# Mutations in an antibody Fv modelled against a Sphingobacterium ankyrin repeat domain-containing protein

Target, an ankyrin repeat domain-containing protein from Sphingobacterium (possibly a single domain): MALTLKIKKTETALEALRRSEIQQVKEYYRTINIDKTDRLNRTLLMNAIIYGELELAKWAIKHHANINHQDTTGLSALHVAVEKNEFDFVSLMLHSGVRVDLQDRFGNTALWRAMMDNVDINIINLLIQYHADPDLKNNYGISARDLLNEENHNWPILINIFNEKNPAYH

Starting Fv, with heavy (HC) and light (LC) chains each numbered sequentially: VH: DVQLQESGPSLVKPSQTLSLTCSVTGDPINDDSLSWIRKFPGNRLEYMGYVKEVGGTKYNPSLKSRISITRDTSKNQYYLDLNSVTTEDTATYYCANWDGDYWGQGTLVTVSA VL: DIVLTQSPATLSVTPGNSVSLSCRASQSVLKLIHWYQQKSHESPRLLIKYASILDSGIPSRFSGSGSGTDFTLSINSVETEDFGMYFCQQALNRPPTFGGGTKLEIK

Co-folded model of the target and the binder:
Amino acid sequence: MALTLKIKKTETALEALRRSEIQQVKEYYRTINIDKTDRLNRTLLMNAIIYGELELAKWAIKHHANINHQDTTGLSALHVAVEKNEFDFVSLMLHSGVRVDLQDRFGNTALWRAMMDNVDINIINLLIQYHADPDLKNNYGISARDLLNEENHNWPILINIFNEKNPAYH
Amino acid sequence: DVQLQESGPSLVKPSQTLSLTCSVTGDPINDDSLSWIRKFPGNRLEYMGYVKEVGGTKYNPSLKSRISITRDTSKNQYYLDLNSVTTEDTATYYCANWDGDYWGQGTLVTVSA
Amino acid sequence: DIVLTQSPATLSVTPGNSVSLSCRASQSVLKLIHWYQQKSHESPRLLIKYASILDSGIPSRFSGSGSGTDFTLSINSVETEDFGMYFCQQALNRPPTFGGGTKLEIK
């Protein structure tokens, strides 16, 4: 075994995570609260999503990570997953029972950010299937539905997703 | 509050790479997004692009093959690299947060032989 | 890309009078227009967000209106500190883009 310093603080664990040293990160988080946060008030679950570690995100959830935790700017794991524009992370969050309409400090939901960033249409559809409310207004009075734009190449699909005939609105 | 400061060379030769640093002090930038904007001598503003900690970068299409925006979160610094500069890249360069309510003071970069 | 056309290019005004500055988008940007002021030798200063919302600390003589393609920045009773450049910015398509600006100058 090479000489390996035992990780004793969260910022050192984040450096190991950036290098994909997953066993060292797990070793650290086995000895402390799974929800111990970094300087930006982010949990292991959030950082696993940020650095693209799907199996570590699953591991954190299995170890009872607070799925609904929000960082200093109000971002949740679901917001982060949407910003990554990666279906598997969004699916993991939604299937794990995340509160779908958590709002960041500007009042933006994950659906709002998904529309603003024009992410994968399958992510948007999945959020609606999990009852994301397209009519929640942010702090500026703008909802995700207000971001519908006829000049978006996905307009026909988006309007169908948001209409009352879409089962996700039940 | 957030404070932004640009730093780097004031003179760059044609065909070289222009490299600037934005240092962030005070409160963290919201959404961890930082933008680079430049102002040309004729008072025209050009949005060059931005970087997010999550979700990557977006660049002005006119600069796409020449521009790189990166970050080092451990130093709370953001970087602009603009390759293959010409005299038409002479401008004042600003960094700004995503919301646009915090701007650096700007740094004039002259591209001249 | 979304092109923003600002008019007039230059607007001369006597302090105390009111003015309106126009920003027209080549396609709808909903309400996702921001307005910036830039005085000589200063950095841009955010005035208006989302077409009509005054940024914190901006005097109430500034106001914004419009949606879709046509937007207006209004200044009631222009003061001497208001002279400088004014830019609109669209925030619907990423990355954002700026209009060409309007220079507000003393008559």
């Amino acid at each position: 075994m090479a000489l390996t310093l035992k990780i004793k603080k969260t910022e050192t664990a984040l450096e190991a995570l950036r290098r994909s040293e997953i066993q060292q990160v797990k070793e650290y988080y086995r000895t402390i609260n799974i929800d111990k946060t970094d300087r930006l008030n982010r949990t292991l679950l959030m950082n696993a999503i940020i650095y693209g570690e799907l199996e570590l995100a699953k591991w954190a959830i299995k170890h009872h990570a607070n799925i609904n935790h929000q960082d200093t700017t109000g971002l949740s794991a679901l917001h982060v997953a949407v910003e990554k524009n990666e279906f598997d992370f969004v699916s993991l969050m939604l299937h794990s029972g995340v509160r779908v309409d958590l709002q960041d400090r500007f009042g933006n939901t994950a659906l709002w950010r998904a529309m603003m960033d024009n992410v994968d249409i399958n992510i948007i559809n999945l959020l609606i299937q999990y009852h994301a409310d397209p009519d929640l207004k942010n702090n500026y009075g703008i909802s995700a539905r207000d971001l519908l734009n006829e000049e978006n190449h996905n307009w026909p699909i988006l309007i169908n997703i948001f209409n009352e005939k879409n089962p996700a609105y039940h | 509050d957030v404070q932004l400061q640009e730093s780097g060379p004031s003179l760059v030769k044609p065909s070289q790479t222009l490299s600037l640093t934005c240092s962030v002090t005070g409160d963290p930038i919201n959404d961890d997004s930082l933008s680079w904007i430049r102002k040309f001598p004729g008072n025209r503003l050009e949005y060059m692009g931005y970087v997010k900690e999550v979700g990557g970068t977006k660049y002005n299409p006119s600069l796409k093959s020449r521009i790189s925006i990166t970050r080092d979160t451990s130093k709370n610094q953001y970087y602009l690299d603009l390759n293959s500069v010409t005299t038409e890249d002479t401008a004042t360069y600003y960094c700004a947060n995503w919301d646009g309510d915090y701007w650096g003071q700007g740094t004039l970069v002259t591209v001249s032989a | 890309d979304i092109v923003l056309t600002q008019s007039p290019a230059t607007l001369s005004v006597t302090p105390g009078n009111s003015v309106s500055l126009s920003c027209r988008a080549s396609q709808s940007v909903l309400k996702l227009i921001h307005w910036y002021q830039q005085k000589s030798h200063e950095s841009p200063r955010l005035l208006i967000k989302y077409a009509s919302i005054l940024d914190s600390g901006i005097p109430s003589r500034f106001s914004g209106s419009g949606s879709g393609t046509d937007f207006t920045l209004s200044i009631n009773s222009v003061e001497t500190e208001d002279f400088g450049m004014y830019f609109c910015q669209q925030a619907l398509n990423r990355p954002p883009t700026f209009g060409g600006g309007t220079k507000l100058e003393i008559k």

All structures and mutational effects described here were computed, and none was measured experimentally.

## Round 1: HC K52Y and LC A91G

Combining HC K52Y with LC A91G gave a much poorer predicted binder than the starting design. HC K52, in CDR-H2, had formed salt bridges with target E83 and D117, while LC A91, in CDR-L3, had only grazed target M116. The mutant could not be placed reliably on the target. Removing a positive charge from between two acids was a plausible cause, although the glycine may also have loosened CDR-L3.

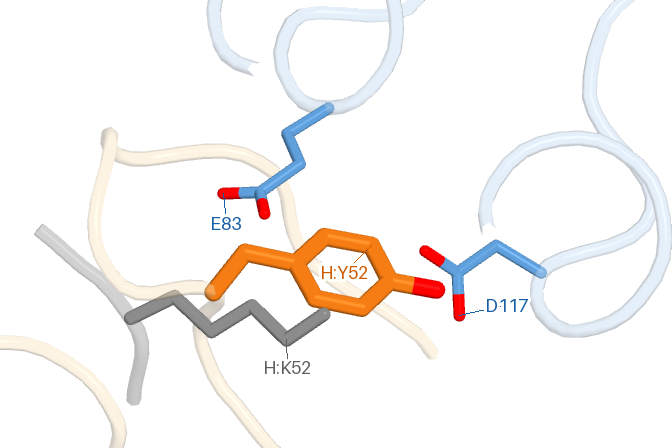
HC K52Y near target E83 and D117, with the old side chain in gray, the new one in orange and target residues in blue. The close-ups each come from a single predicted structure, whose polar contacts are dashed; the text counts only contacts that most of the models share.

## Round 2: LC S28V and LC Y50W

The pair LC S28V and LC Y50W was predicted to bind worse than the starting design. LC position 28, in CDR-L1, made no persistent contact as either residue. In CDR-L2, LC Y50 had rested against target Y140 and I142, and tryptophan kept both while also reaching target W112. The added contact did not explain the decline, which could not be assigned to either mutation.

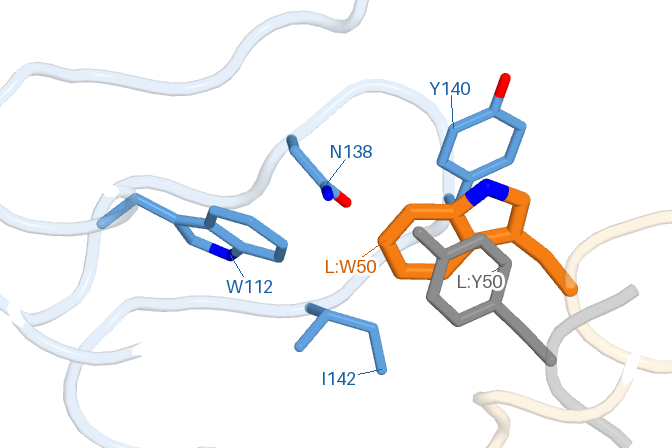
LC Y50W with target W112, N138, Y140 and I142.

## Round 3: LC Y50R

With LC Y50R alone, the modelled interface deteriorated sharply, and no dependable binding mode emerged. The tyrosine ring had offered target Y140 and I142 a flat, largely nonpolar surface, for which a flexible, charged side chain was probably a poor substitute.

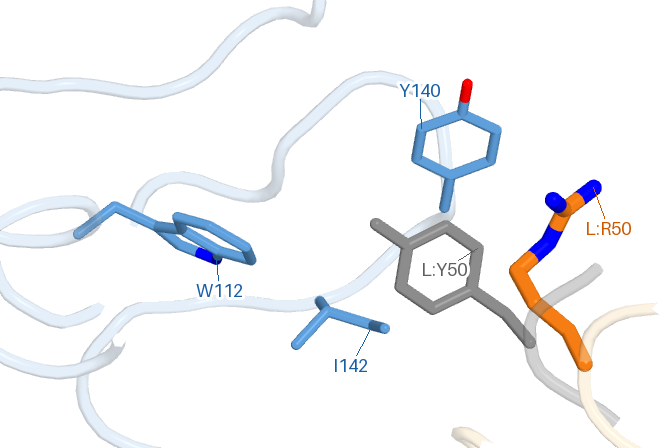
LC Y50R with target W112, Y140 and I142.

## Round 4: HC G100D

The predicted effect of HC G100D, in CDR-H3, was neutral. The glycine had no lasting contact, whereas aspartate formed a salt bridge with target R105. However, HC K52 lost its bridge to target D117, so one ion pair may simply have offset another. The starting design remained the running best.

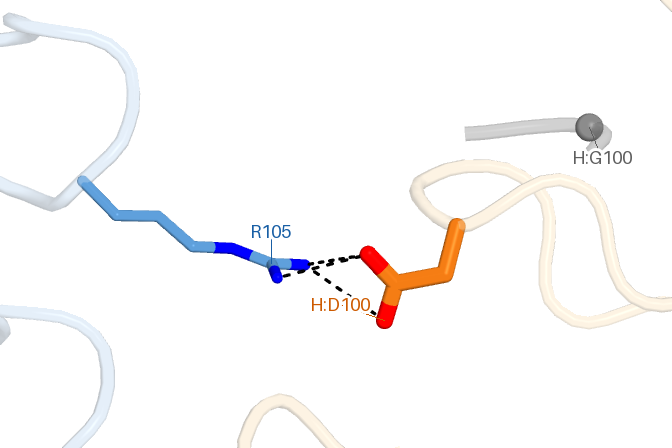
HC G100D beside target R105, with the old binder superimposed on the new pose.

## Round 5: LC I53H

LC I53H, in CDR-L2, produced a better predicted binder and became the running best. Isoleucine had lain against target Y140. Histidine preserved that contact and added a hydrogen bond to the backbone of the same residue. A ring capable of both packing and hydrogen bonding appeared to suit this target loop, where polar main-chain atoms were within reach.

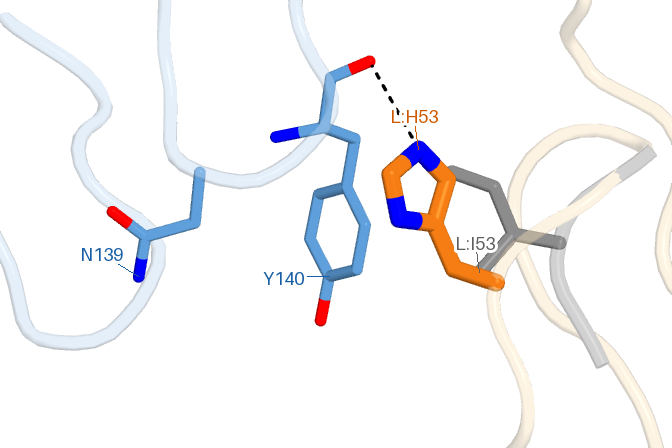
LC I53H with target N139 and Y140.

## Round 6: HC K52R

HC K52R was inferior by the score to the running best and was dropped. In that design the lysine bridged only to target E83. Arginine lay against E83 and paired with both E83 and D117, but it also came close to the positively charged target R113. Repulsion there may have counteracted the extra salt bridge.

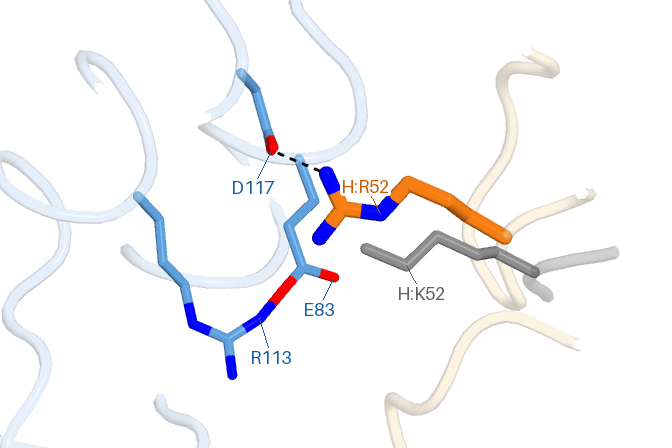
HC K52R among target E83, R113 and D117.

## Round 7: HC D99Y

The modelled interface was essentially unchanged by HC D99Y, which was not retained. This CDR-H3 aspartate had formed a salt bridge with target R105 and contacted target F106. Tyrosine kept only the F106 contact. Either the bridge contributed little or aromatic packing compensated for its loss.

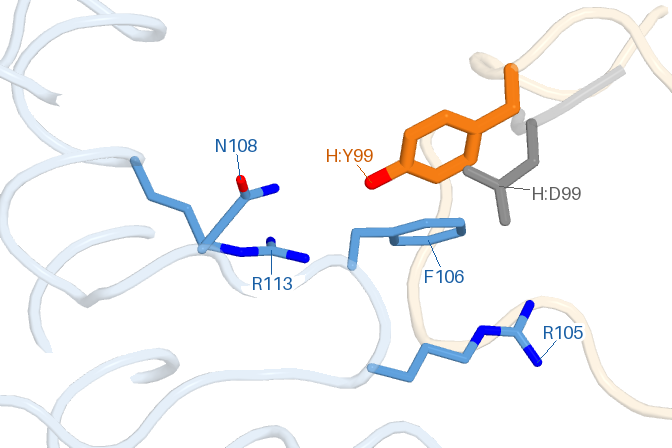
HC D99Y with target R105, F106, N108 and R113.

## Round 8: HC V54F

The predicted effect of HC V54F was positive, and it joined LC I53H in the running best. This CDR-H2 valine had touched target I50, E83 and K84. Phenylalanine gave up K84 but kept I50 and E83 and extended to target R42, L75 and V80, while its backbone hydrogen-bonded to E83. The larger ring probably filled a hydrophobic patch that valine had covered only in part.

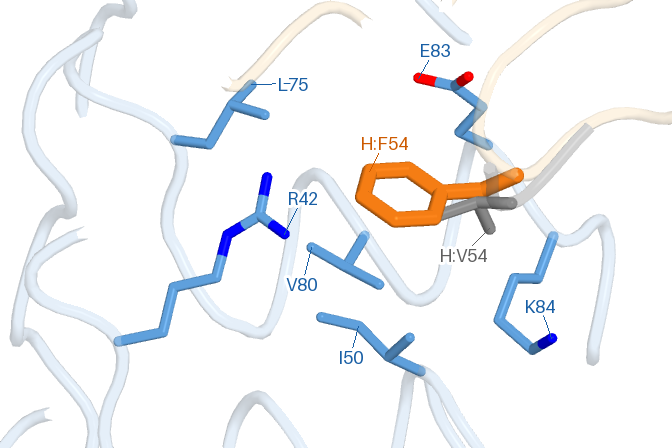
HC V54F with target R42, I50, L75, V80, E83 and K84.

## Round 9: HC G56S

HC G56S, also in CDR-H2, was predicted to bind about as well as the running best and was not kept. Glycine had made no stable contact, and serine merely brushed target E83. Elsewhere, the framework residue LC K49 lost its hydrogen bond to target Y140, with no evident net cost.

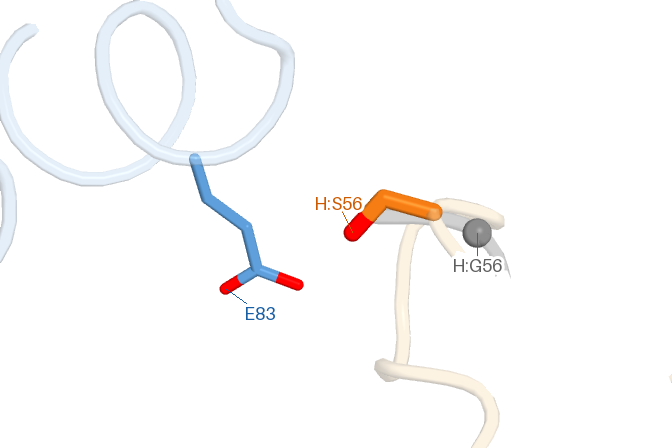
HC G56S near target E83.

## Round 10: LC Y50R

Introduced into the design carrying LC I53H and HC V54F, LC Y50R gave a far poorer predicted binder. A pose was obtained this time, in which arginine retained the tyrosine's contact with target Y140 but not that with I142. HC D99 also separated from target F106, and LC L32 from target M116 and L147. These losses in both chains suggested that the tyrosine helped to seat the whole Fv.

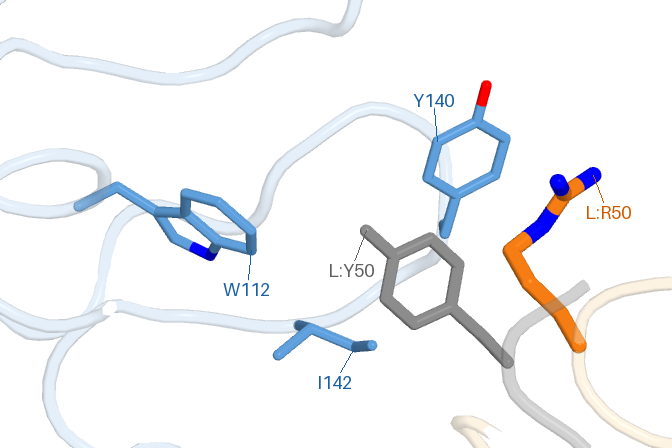
LC Y50R with target W112, Y140 and I142.

## Round 11: LC N93Q

LC N93Q was equivalent by the score, and the running best stood. Neither amide at this CDR-L3 position engaged the target consistently, so the extra methylene had little to act on. A salt bridge appeared between HC K52 and target E83 without appreciably altering the prediction.

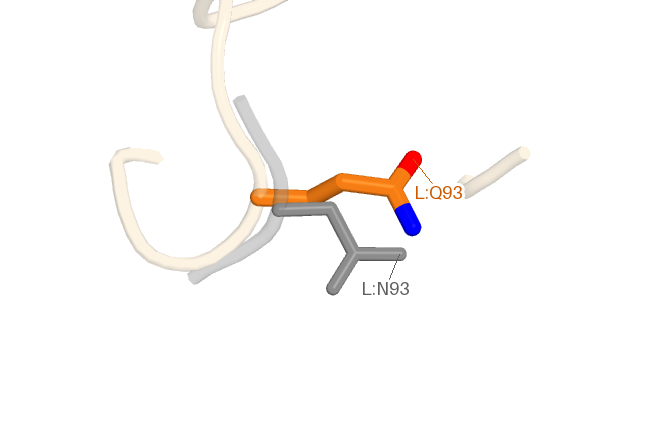
LC N93Q, with no target residue close enough to be drawn.

## Round 12: HC D99E and LC L30N

The modelled interface improved when HC D99E and LC L30N were introduced together, and both were carried forward. HC E99 maintained the contact with target F106 but lacked the aspartate's salt bridge to R105. In CDR-L1, LC L30 had leaned on target L147, whereas asparagine only skimmed target I142 and D146.

Nearby, LC L32 exchanged target M116 for I142, and LC L92 gained contacts with target L147 and N149. Since neither new side chain made stronger contacts itself, the benefit may have come from this resettling of the light chain. The contributions of the two mutations were not separated.

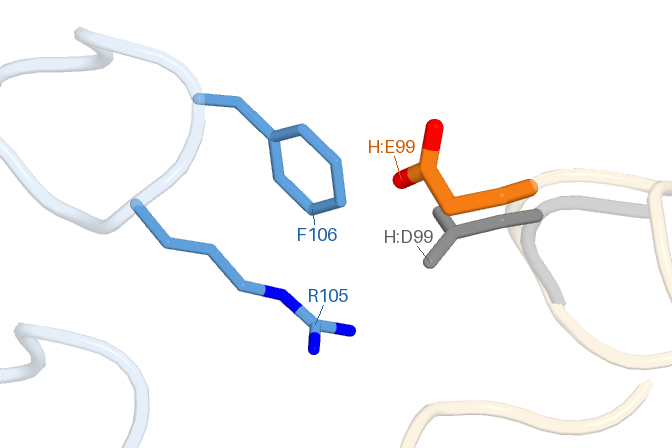
HC D99E with target R105 and F106.

## Round 13: HC I29R and LC N93H

Together, HC I29R and LC N93H had a negligible predicted effect, and neither was adopted. In CDR-H1, HC I29 had been in marginal contact with target L40, T72 and T73, while arginine settled against L40 alone. LC N93, which by then hydrogen-bonded to target E151, gave way to a histidine lying against N149 and E151. LC R94 lost its contact with target M116 and its salt bridge to D117, so gains and losses may have balanced.

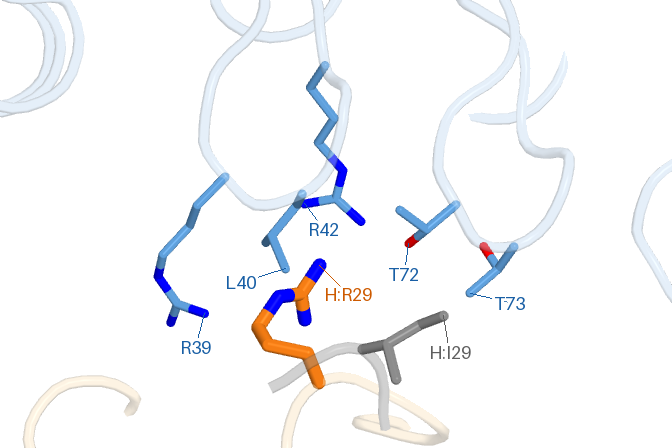
HC I29R with target R39, L40, R42, T72 and T73.

## Round 14: HC K52R

On the current running best, HC K52R was predicted to bind neither better nor worse, and lysine was kept. Here the lysine already touched target E83, bridged to D117 and lay near R113. Arginine did the same and added a bridge to E83. The HC N30 backbone gained a hydrogen bond to target R42, while LC R94 lost its bridge to D117. Proximity to R113 was now common to both residues, which might explain why the penalty of round 6 did not recur.

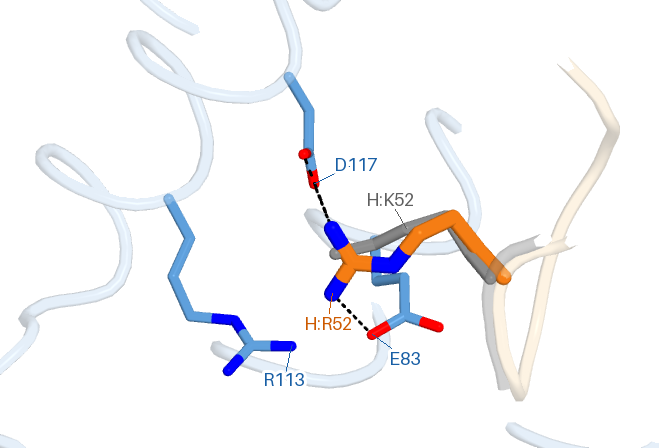
HC K52R among target E83, R113 and D117.

## Round 15: HC L34W

HC L34W, in CDR-H1, had a negative predicted effect and was discarded. Neither residue made sustained contact with the target, but the bulky indole may have displaced neighbouring loops. HC E53 lost its salt bridge to target R42 and approached the like-charged target E83. New backbone hydrogen bonds, from HC N30 to target R42 and from HC D31 to target R105, apparently did not compensate.

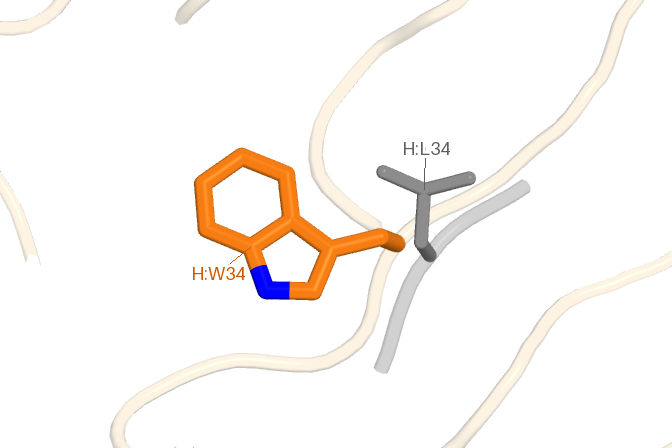
HC L34W, with no target residue close enough to be drawn.

## Final design

The best design overall was that of round 12, carrying HC V54F, HC D99E, LC L30N and LC I53H. It was a far better predicted binder than the starting Fv, and its interface was modelled with confidence.

Final sequence: VH: DVQLQESGPSLVKPSQTLSLTCSVTGDPINDDSLSWIRKFPGNRLEYMGYVKEFGGTKYNPSLKSRISITRDTSKNQYYLDLNSVTTEDTATYYCANWEGDYWGQGTLVTVSA VL: DIVLTQSPATLSVTPGNSVSLSCRASQSVNKLIHWYQQKSHESPRLLIKYASHLDSGIPSRFSGSGSGTDFTLSINSVETEDFGMYFCQQALNRPPTFGGGTKLEIK

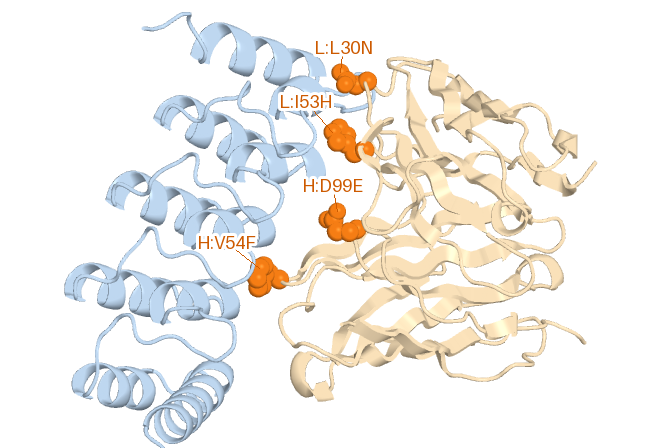
The whole final complex, with the target in pale blue, the binder in pale orange and side chains that differ from the start as orange spheres.

## What the predictions favored against this target

The predictions favored ring side chains at two sites. HC F54 covered the hydrophobic patch of target I50, L75 and V80. At the target loop bearing Y140 and I142, LC Y50 was joined by LC H53, whose contact with Y140 persisted in the final model although its backbone hydrogen bond did not. LC K49 hydrogen-bonded to Y140, and the leucines LC L32 and L92 supplied nonpolar contact with target L147.

Complementary charges accompanied this packing. HC K52 and LC R94 paired with target D117, HC E53 with target R42, and HC D32 with target R105. HC position 99 contacted target F106 as aspartate, tyrosine or glutamate and did not need a salt bridge.

The predictions argued most clearly against arginine at LC position 50, and also against tryptophan at HC position 34. Lysine remained the safest choice at HC position 52, where arginine was at best neutral and tyrosine appeared only in a much poorer double mutant. Additional salt bridges brought no predicted gain when they came with a nearby like charge or the loss of another ion pair.